Substitutions in a nanobody directed at a Hypocreales GldA-domain protein

An arginine on a helix, flanked by valine and threonine, marks the site studied here on an alcohol dehydrogenase iron-type/glycerol dehydrogenase GldA domain-containing protein from Hypocreales. All structures and binding outcomes are computational estimates, and none has been measured.

Target sequence: MASYEYNESNQRVLFGEDSLSKLPSELSKLGCTKPLILTTPSKASYVDDVAKLLSGQIAGSFTRVTMHTPKEVTEEALKHLTSVGADCFVSIGGGSAVGLGKALFVRTGLPHICIPTTYAGSEMTPIVGQTENRVKVTHVDRKAIPAVVIYDVKLTLTLPTNISATSGLNAMAHAGMWTSTT

Starting nanobody: QVQLQESGGGLVQAGGSLRLSCTASGRTFTISALGWFRQAPGKEREFVATVNVFTGKTDYADSVKGRFTISRDNAKNTVYLQMNSLKPEDTAVYYCAADEYVREPYSLDWEYWGQGTQVTVSS

The arginine is target R107. Numbering is sequential along each chain and follows no antibody scheme. Each round modifies the best design so far and is compared with it.

Round 1. The substitutions are T30R in CDR1, F54W and T55H in CDR2, and Y101W in CDR3. F54 packs against target L78, L81, T108 and L110, and Y101 against target V106 and R107, while both threonines only graze the surface. With this set, predicted binding weakens sharply, and the starting design stays. No reliable pose emerges. Every replacement is larger, so crowding is plausible, though no single change can be blamed.

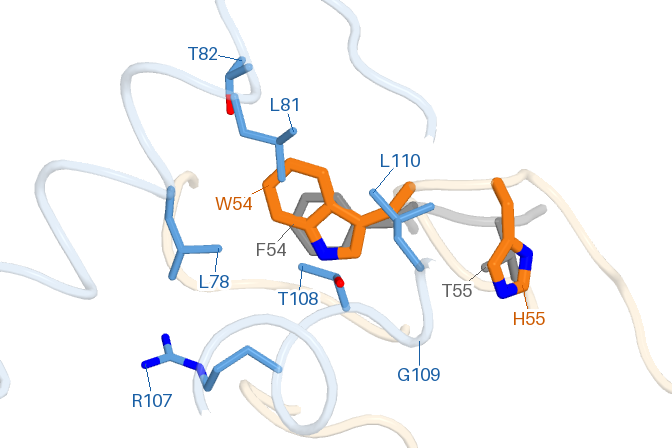
F54W and T55H near target L78, L81, T108 and L110, with old side chains in gray, new ones in orange and target residues in blue. In every panel, a dashed line is a polar contact in that particular model; the text follows the consensus of the predictions, so the two can differ.

Round 2. T55V is made alone, at a threonine in marginal contact with target T108, G109 and L110. In its presence, modelled binding appears enhanced, and V55 is carried forward. Valine packs against target T108 and L110, probably because a methyl suits this partly nonpolar patch better than a hydroxyl in the starting pose. The binder also shifts: F54 gains a backbone hydrogen bond to target T82, N52 bonds to the target R107 backbone, and R27 loses its salt bridge to target E75.

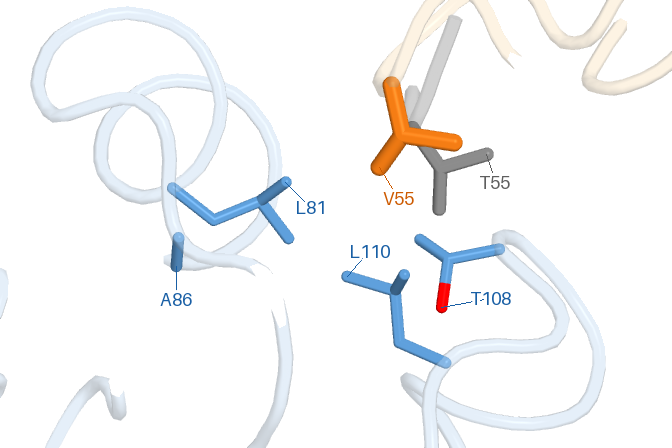
T55V near target L81, T108 and L110, with the old binder superposed on the new pose.

Round 3. S32D alters a CDR1 serine that packs against and hydrogen-bonds to target R107. V102Y alters a CDR3 valine that rests on target R107 and T108 and pairs backbone to backbone with target V106. Predicted affinity is much worsened, and neither is kept. The complex cannot be modelled with confidence. Aspartate might complement the arginine, but either it or the bulky tyrosine may not fit.

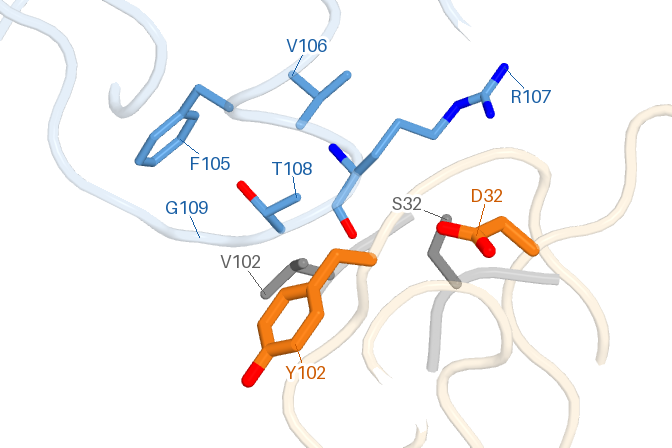
S32D and V102Y beside target V106, R107 and T108.

Round 4. T30S, F54Y, V55T and E100K enter together. Beforehand, T30 grazes target R107, to which CDR3 residue E100 makes a backbone hydrogen bond; F54 lies against target L78, R107 and T108, and V55 against target T108 and L110. The variant is predicted to be affinity-enhancing, and all four are adopted. Y54 and T55 retain their predecessors' contacts, S30 has no steady partner, and K100 sits near the like-charged target R107. The gain may come from CDR1 residue F29, which now reaches target T74, R107 and Q130, but no substitution can be credited alone. Valine is evidently not required at position 55.

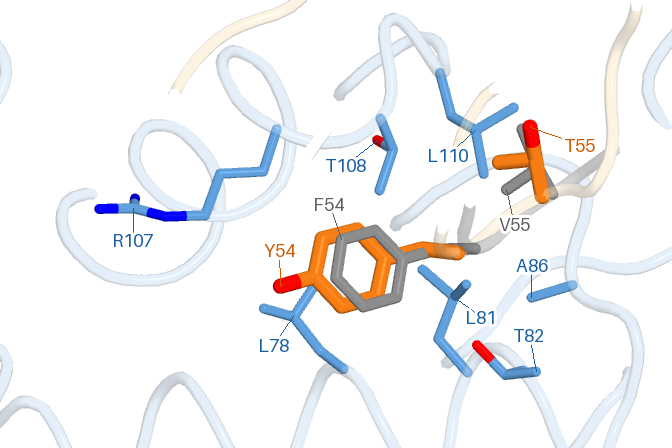
F54Y and V55T among target L78, T82, R107, T108 and L110.

Round 5. The set is R27K, F29M, S32Q and Y101G. R27 now forms a salt bridge with target E132, and F29 spans target K71, T74, E75, R107 and Q130. S32 touches target R107, as does Y101, which also meets target V106 and H139. On this prediction, the set would make binding far weaker, so it is dropped. There is no dependable pose, perhaps because aromatic packing is removed from both sides of the arginine.

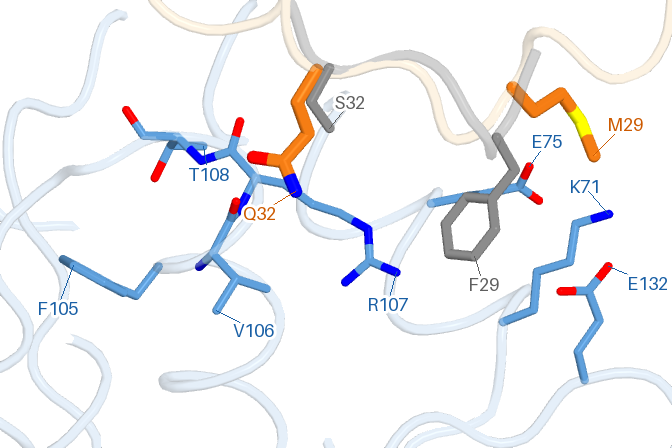
F29M and S32Q, superposed on the earlier design's pose, near target K71, E75, R107 and E132.

Round 6. Y54M replaces the ring that lies against target L78, R107 and T108, at a residue whose backbone bonds to target T82. The computed consequence is that binding worsens greatly, and Y54 stays. No credible placement is found. This single change suggests that a flexible hydrophobic chain cannot stand in for the flat ring.

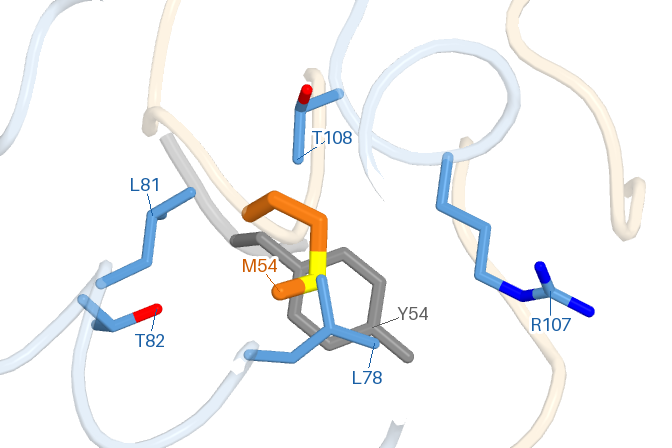
Y54M, superposed on the earlier design's pose, near target L78, T82, R107 and T108.

Round 7. T55M accompanies Y101D, V102W and E104Y. T55 packs on target T108 and L110, Y101 and V102 cover the stretch from target V106 to T108, and E104 forms a salt bridge with target K143. With these substitutions, predicted binding falls steeply, and none is retained. The pose is unresolved, but losing a ring and an ion pair while enlarging V102 could disrupt the whole CDR3 contact.

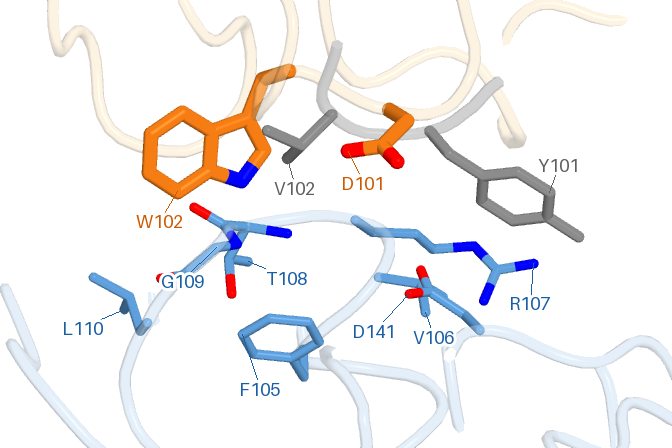
Y101D and V102W, superposed on the earlier design's pose, near target V106, R107, T108 and D141.

Round 8. Y54F and K100E restore two starting residues, replacing the tyrosine on target L78, R107 and T108 and the lysine near target R107. In their presence, modelled binding appears greatly diminished, and both are rejected. The interface reverts toward its starting arrangement: F54 returns to target L81 and L110, R27 returns to target E75, and F29 leaves target K71 and T74. Y54, K100 or both therefore seem to support the newer pose, despite the lysine's like-charged neighbor.

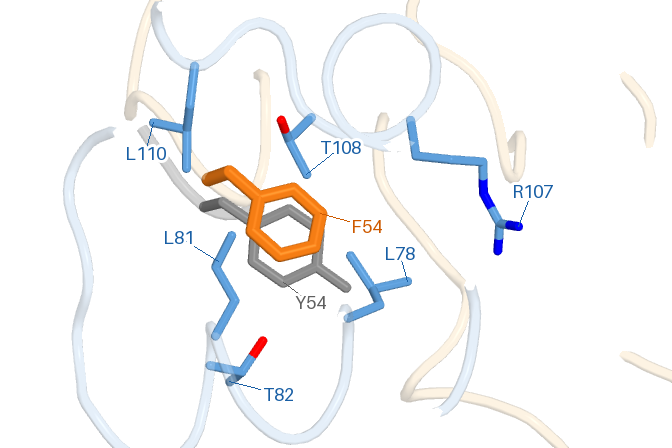
Y54F near target L78, L81, T108 and L110, with the old binder superposed on the new pose.

Round 9. Y54N puts a small amide in place of the ring on target L78, R107 and T108. Predicted affinity drops markedly, and tyrosine is kept. N54 preserves contact with target L78 and T82 and bonds to the target R107 backbone, but no longer packs on target R107 or T108. F29 also loses target T74, E75 and R107. A hydrogen bond apparently cannot replace the ring's broad surface.

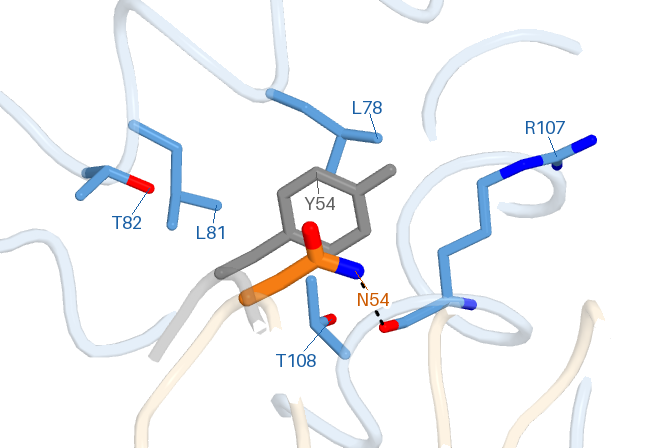
Y54N beside target L78, T82, R107 and T108.

Round 10. R27Y replaces the partner of target E132, and N52Y the CDR2 asparagine bonded to the target R107 backbone. The variant is computed to be strongly affinity-reducing and is set aside. Y27 only brushes target K71, Y52 has no stable contact, and F29 loses target T74, R107 and Q130. Either ring may disturb the seating of the loops.

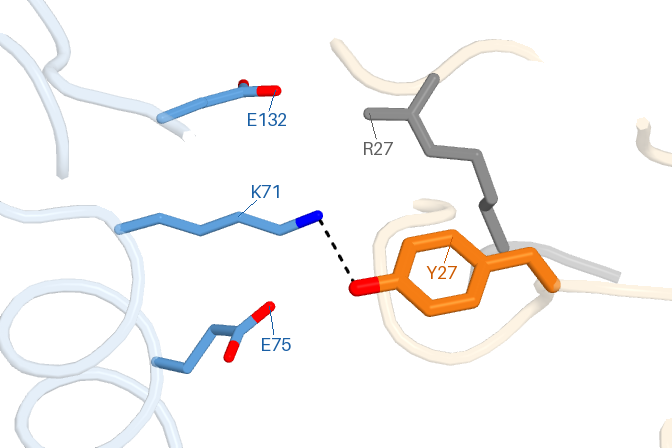
R27Y near target K71, E75 and E132.

Round 11. The substitutions are F29D, N52R, T55V and V102A. F29 covers the patch around target K71 and E75, N52 bonds to the target R107 backbone, and T55 and V102 both touch target T108. On this prediction, binding would be weaker, and the set is discarded. D29 forms a salt bridge with target K71 but lies near the like-charged E75. R52 bonds to the target T108 backbone, V55 and A102 preserve the earlier contacts, and Y54 loses target R107 and T108. An ion pair on this mixed-charge patch may be poor compensation for aromatic packing.

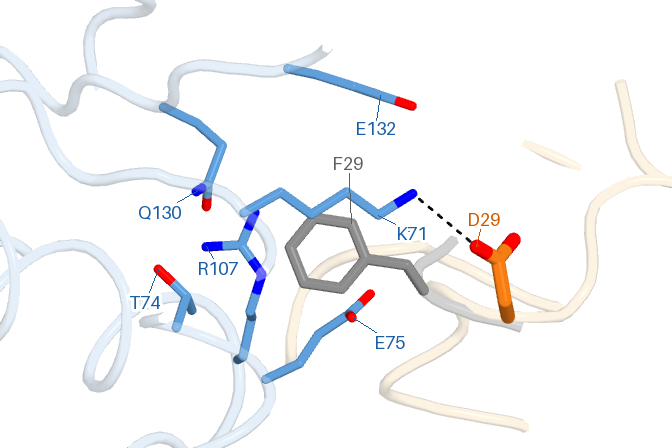
F29D among target K71, T74, E75, R107 and Q130.

Round 12. T55I changes the residue on target T108 and L110, and Y101E the ring on target V106, R107 and H139. Binding is predicted to worsen substantially, and neither is carried forward. I55 keeps the same partners. E101 hydrogen-bonds to target H139 but leaves R107 and approaches the acidic target D141, while F29 again loses part of its patch. Charge repulsion and loss of the ring are likely causes, although isoleucine is not tested separately.

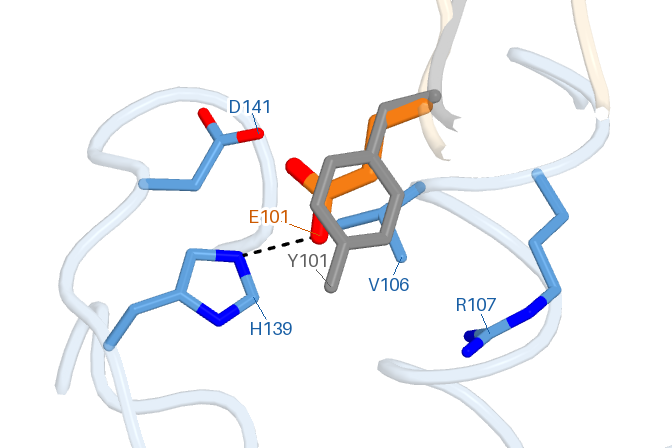
Y101E near target V106, R107, H139 and D141.

Round 13. S32R, T55K, Y101L and V102S are combined. S32, Y101 and V102 all touch target R107, and T55 touches target T108 and L110. With this combination, computed binding weakens severely, and the best design so far is unchanged. No trustworthy pose results. A long cation beside target R107 is one possible cause among several.

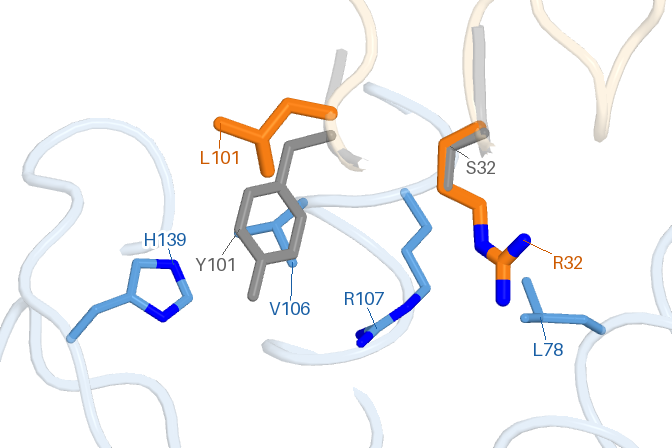
S32R and Y101L, superposed on the earlier design's pose, near target V106, R107 and H139.

Round 14. R27P and A33T both lie in CDR1. R27 forms the salt bridge with target E132, whereas A33 has no steady target contact. In their presence, predicted binding appears enhanced, and both are adopted. Neither new residue holds a contact, but F29 and K100 now meet target E132, the lysine through a salt bridge. The R27 ion pair thus seems dispensable. Proline may stiffen the loop, though the contacts do not establish the cause.

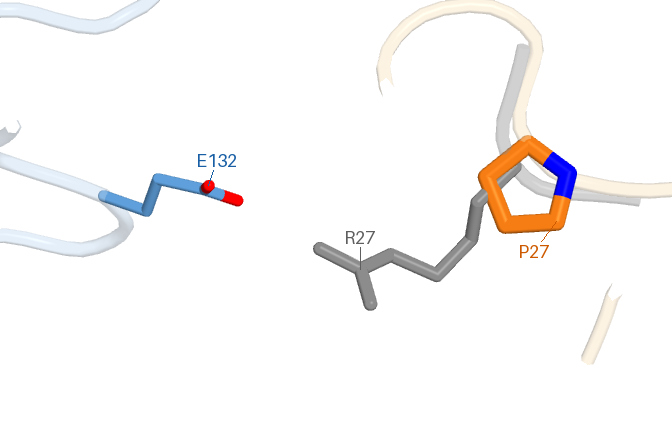
R27P beside target E132.

Round 15. The set is F29L, S32T, Y54L and K100F. F29 covers its patch from target K71 to E132, S32 touches target R107, Y54 packs on target L78, R107 and T108, and K100 pairs with target E132. Predicted affinity is far lower, and the set is dropped. The model gives no confident arrangement, plausibly because the F29 and Y54 rings and the ion pair are lost together.

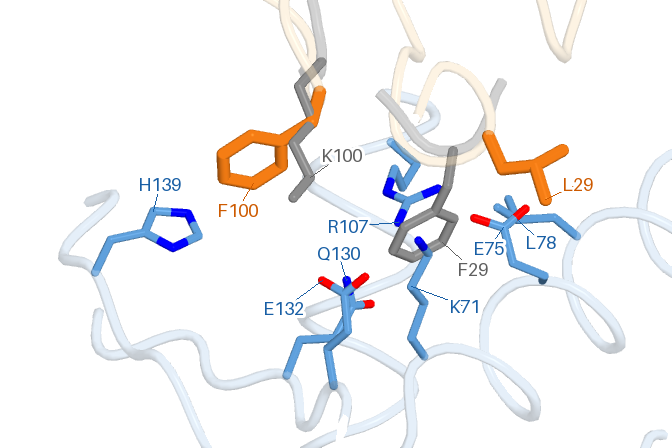
F29L and K100F near target K71, E75, R107 and E132.

The best design overall is that of round 14, carrying R27P, T30S, A33T, F54Y and E100K. Its interface is modelled with confidence, and its predicted binding is far better than that of the start.

Final sequence: QVQLQESGGGLVQAGGSLRLSCTASGPTFSISTLGWFRQAPGKEREFVATVNVYTGKTDYADSVKGRFTISRDNAKNTVYLQMNSLKPEDTAVYYCAADKYVREPYSLDWEYWGQGTQVTVSS

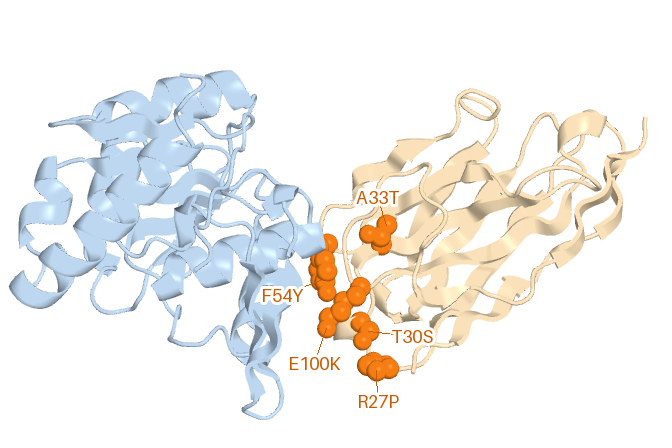
The final complex, with the target in pale blue, the binder in pale orange and side chains that differ from the start as orange spheres.

The predictions favor a binder that surrounds target R107 with aromatic side chains: F29 toward target K71, T74 and E75, Y54 toward target L78 and T108, and Y101 toward target V106 and H139. The evidence is most direct for Y54, as the others change only in combinations. Compact residues complete the fit: S32 on target R107, threonine or valine at 55 on target T108 and L110, and V102 with its backbone bond to target V106. N52 bonds to the target R107 backbone, and at the edges K100 and E104 pair with target E132 and K143. The predictions disfavor replacing the rings with aliphatic or polar side chains, and variants with bulky residues at 32, 52 or 102, or an acid at 29 or 101, also fare poorly.